Student: The target is ribosomal RNA small subunit methyltransferase A, from a Candidate Phyla bacterium; the sequence may be one domain of it.
Target sequence: MISLPDEIRQFCRNHGLRLNTDLGQHFLLDGSILDRIIETAQLRPVDTVVEIGPGVGVLTRELLKFAGSVIAIELDARMIPLLREFTGRDPKLNVVQGNALQIAMPESPYKVVANIPYHITSPLLRHLFLESKKPPTSLTLLIQREVAERICDTKDAGMLTILVGLFGTPKIVARVPPDAFLPPPKVDSAVLHIACFAEPLADGKTIERLFKLTKIGFGQKRKMLRNTLGTFQGVAERLAGLGIEQSRRPQTLSVQEWIALARAWPDDRDG
The starting binder is a nanobody, numbered sequentially along its chain.
Starting sequence: QVQLVESGGGLVQPGRSLRLSCAASGYINPNQQRAWYRQAPGKQRELVASIIPNFIITYADSVKGRFTISRDNGKNTVYLQMNSLKPEDTAVYYCNVNNGDYWGQGTQVTVSS
Structures and outcomes here all come from computed predictions of the interface; nothing is measured in a lab. How would you characterise the effect of F55Y + N98V + D101N on binding to the target?

Tutor: Predicted binding suffers badly, and the baseline stays as it is. In the starting model, the binder's Phe55, in CDR2, rests against the target's Ile71, Met105 and Pro106. Asn98, in CDR3, makes only glancing contacts, while Asp101, also in CDR3, forms a salt bridge with the target's Arg84 and Arg89. The variant has no reliable placement on the target. D101N removes the negative charge that pairs with two arginines, which may contribute, but three mutations arrive together and none can be singled out.

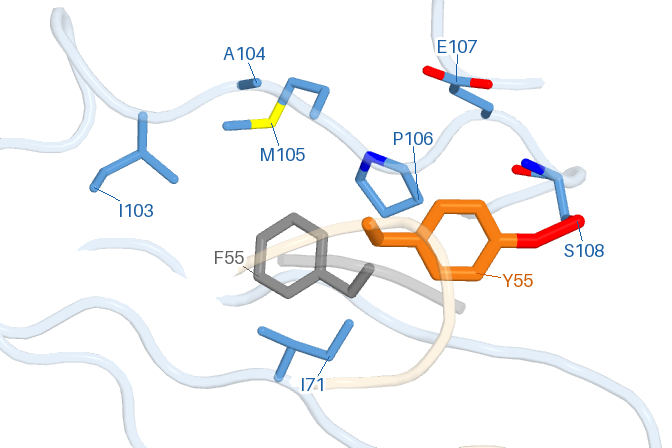
F55Y, with the old side chain in gray, the new one in orange and target residues, including Ile71, Met105 and Pro106, in blue. Each close-up shows one of several predicted models, with close polar atoms joined by dashes; the discussion ignores those that don't recur across predictions.

Student: Would the Q32V + F55M + N99Q variant bind the target less well than the baseline?

Tutor: Yes, much less well, by the prediction. In the baseline, Gln32 in CDR1 sits against the target's Pro91, Phe55 covers Ile71, Met105 and Pro106, and the side chain of Asn99 in CDR3 hydrogen-bonds to the backbone of the target's Val95. None of these contacts can be traced with confidence in the variant. Gln is longer than Asn, so N99Q may misplace that hydrogen bond, but the trio doesn't reveal which mutation matters. The baseline is unchanged.

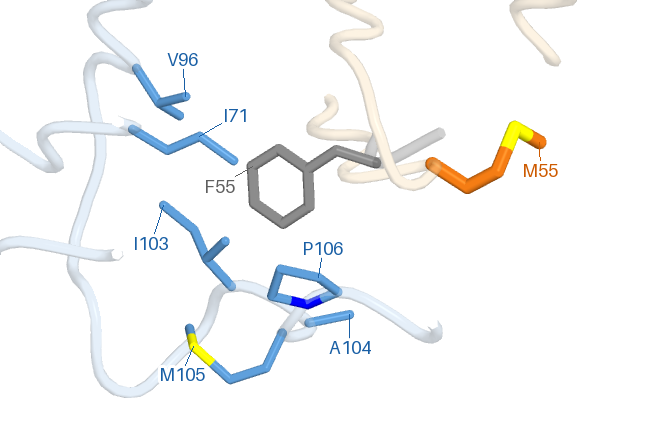
F55M, shown with the target's Ile71, Met105, Pro106 and neighbouring residues.

Student: Evaluate the effect of Q32E alone on the affinity of the binder for the target.

Tutor: Predicted affinity drops sharply, so Gln32 stays. This CDR1 residue lies against the target's Pro91, and with Glu the model no longer settles on a binding arrangement. The two side chains are similar in size, but Glu carries a negative charge. A plausible inference is that a charge is less welcome than a neutral amide beside a nonpolar proline.

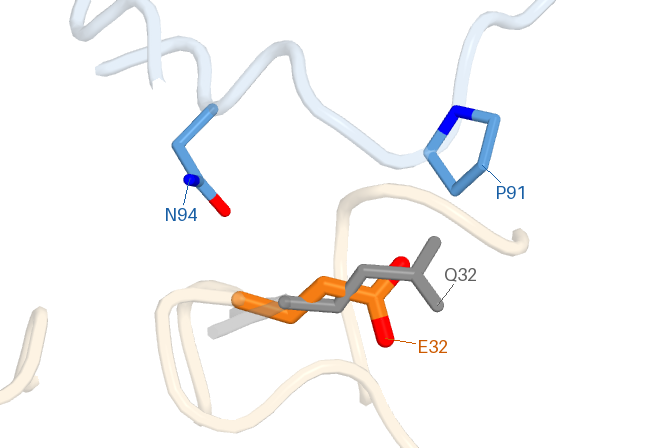
Q32E, shown with the target's Pro91 and Asn94.

Student: How would you characterise the effect of I52V, in CDR2, on binding?

Tutor: Predicted binding improves greatly, and I52V joins the baseline. Ile52 touches the target's Asn94; Val52 touches both Asn94 and Ile71. The whole pose shifts too. The binder's Leu47, a framework residue, now meets the target's Gln97, and Ile56 reaches Ile71 and Pro106, while Gln32 loses Pro91 and Phe55 loses Met105. Perhaps the smaller Val allows a closer overall fit while staying nonpolar.

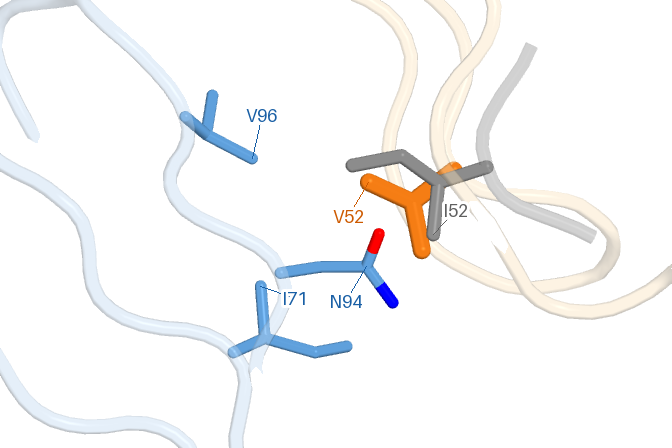
I52V, shown with the target's Ile71, Asn94 and Val96.

Student: With Val52 in place, would the N98S variant bind less well than the baseline?

Tutor: Yes, far less well, as predicted. In the new baseline, the backbone of the binder's Asn98, in CDR3, hydrogen-bonds to the target's Arg84. With Ser98 there is no dependable pose. Since the backbone makes that bond, and Ser has a backbone too, the listed contacts don't explain the size of the loss. Asn98 is kept.

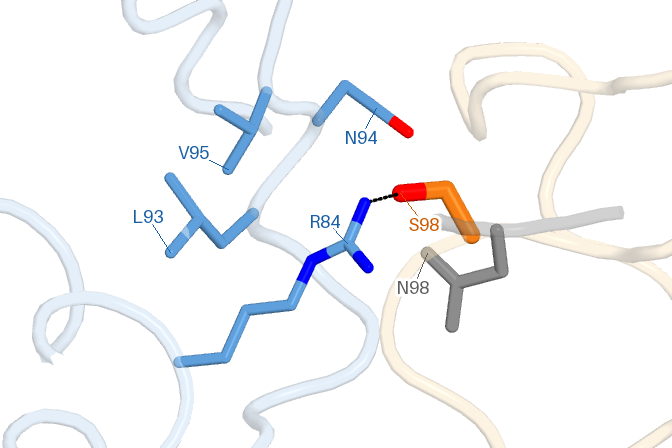
N98S, shown with the target's Arg84, Leu93, Asn94 and Val95.

Student: Evaluate the effect of D101N, this time by itself, on affinity.

Tutor: Predicted affinity falls steeply, and the baseline keeps Asp101. This CDR3 residue forms a salt bridge with the target's Arg84 and Arg89. Asn is nearly the same size but neutral, and the model loses confidence in the complex. Here the mutation is isolated, so the likely inference is that the negative charge itself matters.

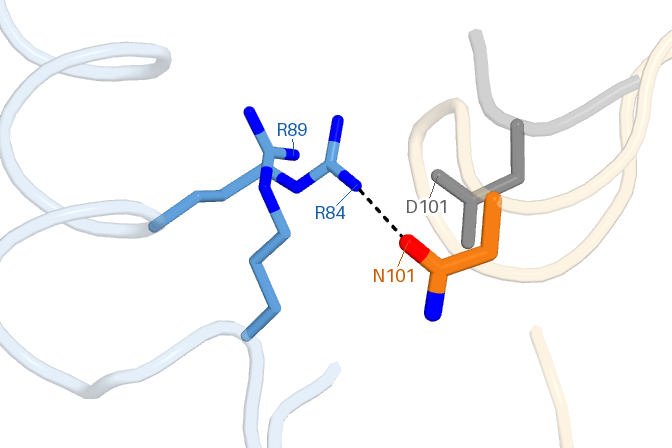
D101N, shown with the target's Arg84 and Arg89.

Student: How would you characterise the effect of S50D + T58V + N98S on binding?

Tutor: Predicted binding suffers heavily, and none of the three is adopted. In CDR2, Ser50 only grazes the target's Val96 and Thr58 lies against Ile103; in CDR3, the backbone of Asn98 bonds to Arg84. The variant yields no trustworthy pose. N98S alone is already predicted to be very harmful in this same baseline, so this result says little about S50D or T58V.

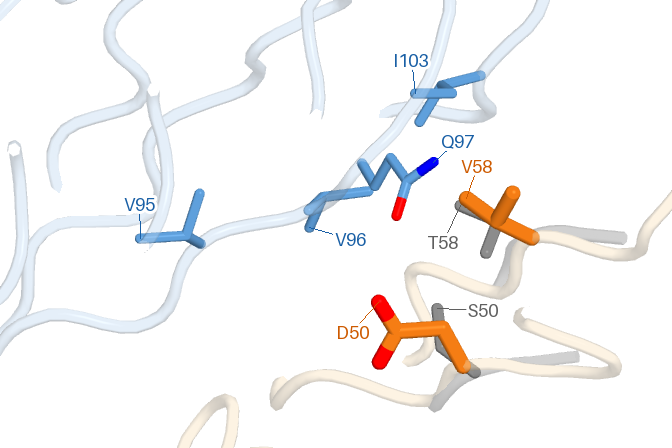
T58V and S50D, shown with the target's Val95, Val96, Gln97 and Ile103.

Student: Would the F55H variant bind the target less well than the baseline?

Tutor: No, it is predicted to bind better, and His55 is carried forward. Phe55 sits against the target's Thr48, Ile71 and Pro106, and His55 touches the same three residues. The contacts therefore don't explain the gain. His is aromatic like Phe but more polar, so the site evidently doesn't demand a purely greasy ring.

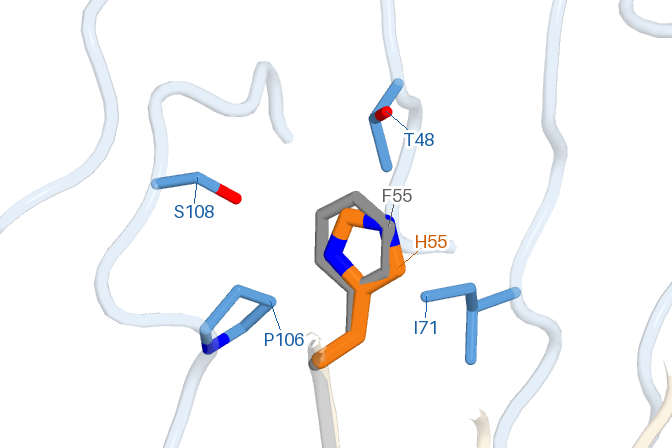
F55H, shown with the target's Thr48, Ile71, Pro106 and Ser108.

Student: Evaluate the effect of Q33L + H55G + T58S on affinity.

Tutor: Predicted affinity increases, and all three mutations enter the baseline. In CDR1, residue 33 keeps its backbone hydrogen bond to the target's Asn94; Leu33 gives up Gln33's side-chain bond to the backbone of Val95 but rests against Val96. In CDR2, Gly55 has no steady target contact, while Ser58 stays against Ile103 and adds a side-chain hydrogen bond to the backbone of Gln97. Ile56 trades Ile103 for Val96. Nonpolar Leu suits Val96, but the gain belongs to the set, not to any one member.

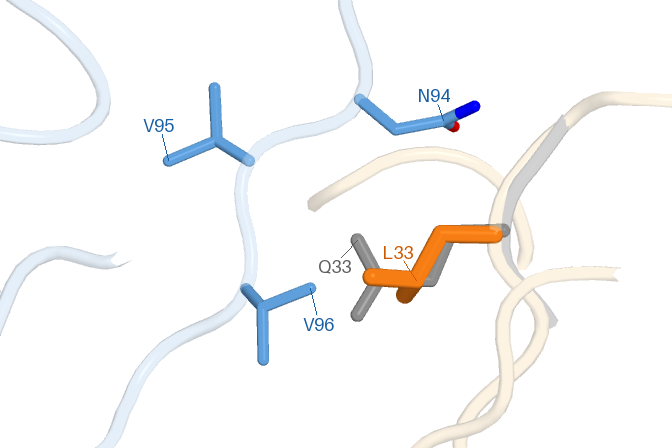
Q33L, shown with the target's Asn94, Val95 and Val96.

Student: How would you characterise the effect of L33K + N54T + D101G on binding?

Tutor: Predicted binding suffers severely, and the baseline stands. Leu33 lies against the target's Val96, Asn54 in CDR2 against Pro106, and Asp101 pairs with Arg84 and Arg89. The variant has no pose worth trusting. Gly has no side chain to replace the salt bridge, and L33K places a charge near a nonpolar valine; either could hurt, but the mutations aren't separated.

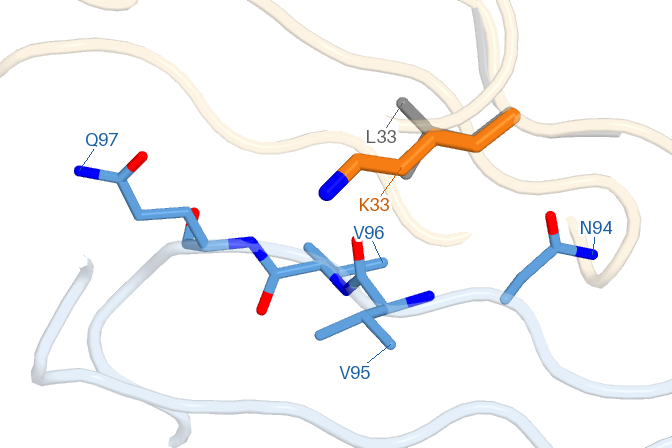
L33K, laid onto the earlier design's pose, with the target's Asn94, Val95, Val96 and Gln97.

Student: Would the L33H variant bind less well than the baseline?

Tutor: Yes, much less well, according to the prediction, so Leu33 remains. Surprisingly, His33 keeps the backbone bond to the target's Asn94 and the contact with Val96, and its side chain adds a hydrogen bond to the backbone of Val95. On contacts alone it looks richer, so they don't explain the loss. An added hydrogen bond is no guarantee of a better design.

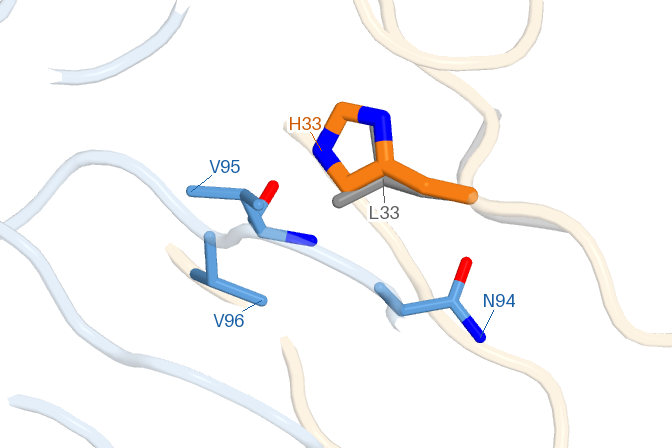
L33H, shown with the target's Asn94, Val95 and Val96.

Student: Evaluate the effect of L33F + I57A + D101E on affinity.

Tutor: Predicted affinity decreases greatly, and nothing is adopted. Leu33 meets the target's Val96, Ile57 in CDR2 only brushes Ile103 and Ala104, and Asp101 holds its two arginines. No convincing pose survives. Glu keeps the negative charge but is longer, which may disturb the salt bridge; Phe33 is also bulkier than Leu. The cause stays unresolved.

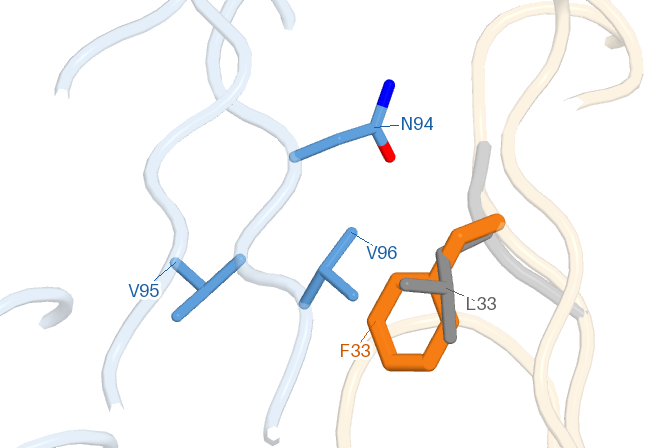
L33F, laid onto the earlier design's pose, with the target's Asn94, Val95 and Val96.

Student: How would you characterise the effect of V52Y + I56L + D101N on binding?

Tutor: Predicted binding is far worse, and the baseline holds. Val52 contacts the target's Ile71 and Asn94, Ile56 contacts Ile71, Val96 and Pro106, and Asp101 makes the salt bridge. All of this becomes uncertain in the variant. D101N is very damaging alone in an earlier baseline, so it is a likely contributor, leaving V52Y and I56L unjudged.

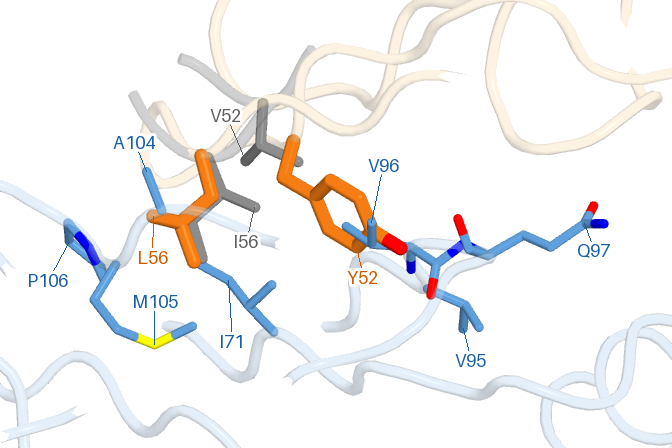
I56L and V52Y, laid onto the earlier design's pose, with target residues including Ile71, Val96 and Pro106.

Student: Would the S58I variant bind less well than the baseline?

Tutor: Yes, far less well, by the prediction, and Ser58 stays. Its side chain hydrogen-bonds to the backbone of the target's Gln97 and also touches Ile103. Ile58 keeps Ile103 and gains Val96 but loses the hydrogen bond, which its hydrocarbon side chain cannot make. That loss, along with the extra bulk, is the probable reason.

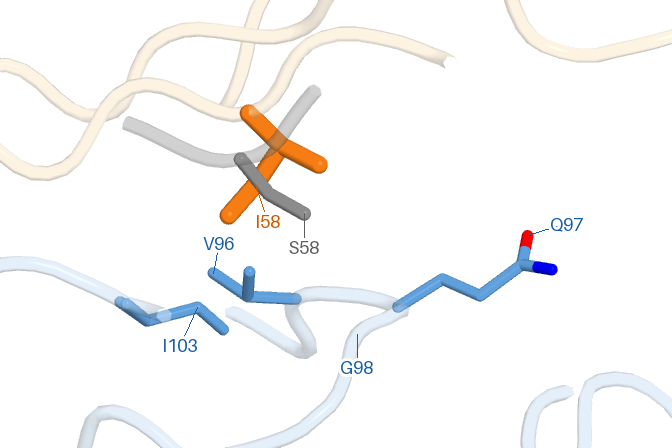
S58I, shown with the target's Val96, Gln97, Gly98 and Ile103.

Student: Evaluate the effect of N54G on affinity.

Tutor: There is no discernible effect on predicted affinity, and the baseline keeps Asn54. Asn54 rests against the target's Pro106, whereas Gly54 only skims Pro106 and Glu107. The inference is that this side chain contributes little.

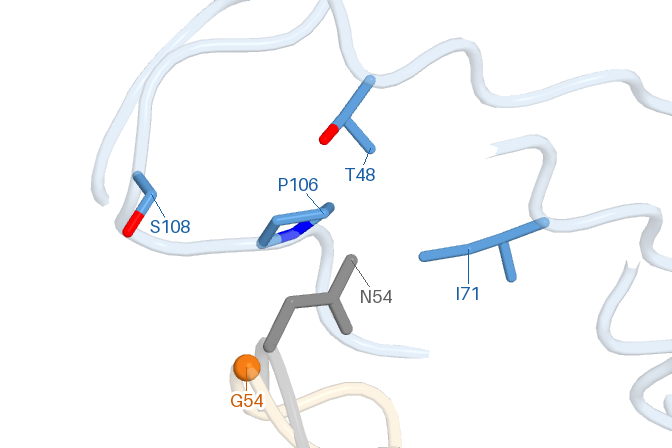
N54G, shown with the target's Thr48, Ile71, Pro106 and Ser108.

Student: How would you characterise the effect of L33F + I56V + N98A on binding?

Tutor: Predicted binding suffers greatly, and the baseline is retained. Leu33 lies against the target's Val96, Ile56 spans Ile71, Val96 and Pro106, and the backbone of Asn98 bonds to Arg84. The variant offers no credible pose. Val56 is smaller than Ile and may fill the site less well, but the three changes can't be disentangled.

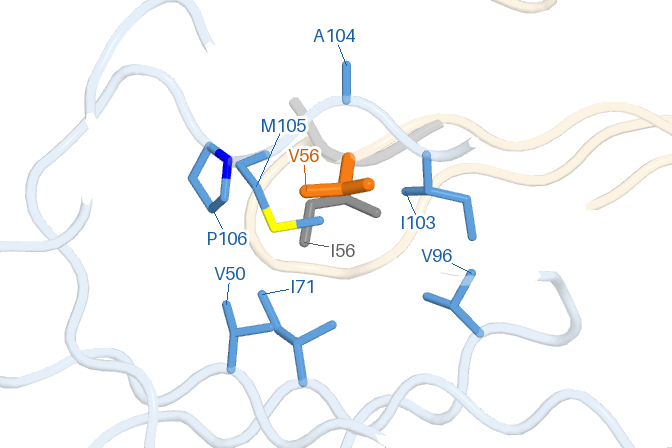
I56V, laid onto the earlier design's pose, with target residues including Ile71, Val96 and Pro106.

Student: Which design is the overall best, and what does this target want from a binder?

Tutor: The best combines I52V, Q33L, F55G and T58S, and is predicted to bind far better than the start.
Final sequence: QVQLVESGGGLVQPGRSLRLSCAASGYINPNQLRAWYRQAPGKQRELVASIVPNGIISYADSVKGRFTISRDNGKNTVYLQMNSLKPEDTAVYYCNVNNGDYWGQGTQVTVSS

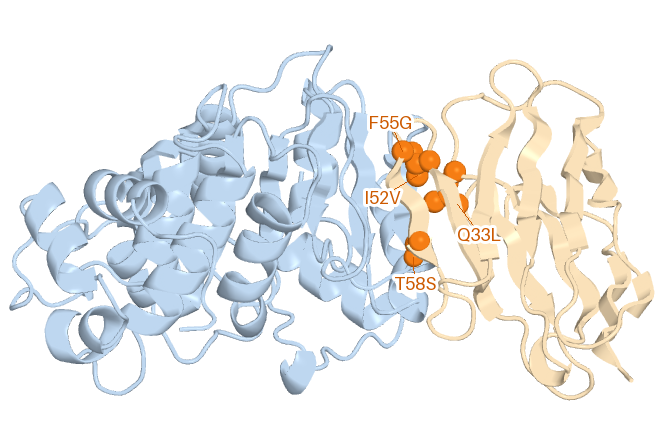
The whole final complex, with the target in pale blue, the binder in pale orange and the side chains that differ from the start as orange spheres.

Tutor: The predictions favor a negative charge at 101 facing the target's Arg84 and Arg89. Asp works and Asn alone fails; Glu fails only in company, so it remains open. They also favor keeping Asn98, since Ser alone fails for reasons the contacts don't show, and Asn99, whose side chain bonds to the backbone of Val95, though its one replacement came with others.

Along the target's Ile71, Asn94 and Val96, modest nonpolar side chains look best: Val52, Leu33 and Ile56. His33 fails alone, while Lys33, Phe33, Tyr52 and the substitutes at 56 are tested only in groups. Position 58 favors a small hydroxyl side chain that can reach the backbone of Gln97; bulky Ile is best avoided. Position 55 needs no large side chain, since Gly is accepted there, and 54 tolerates Gly too. At 32, neutral Gln is safer than Glu, at least in the starting design.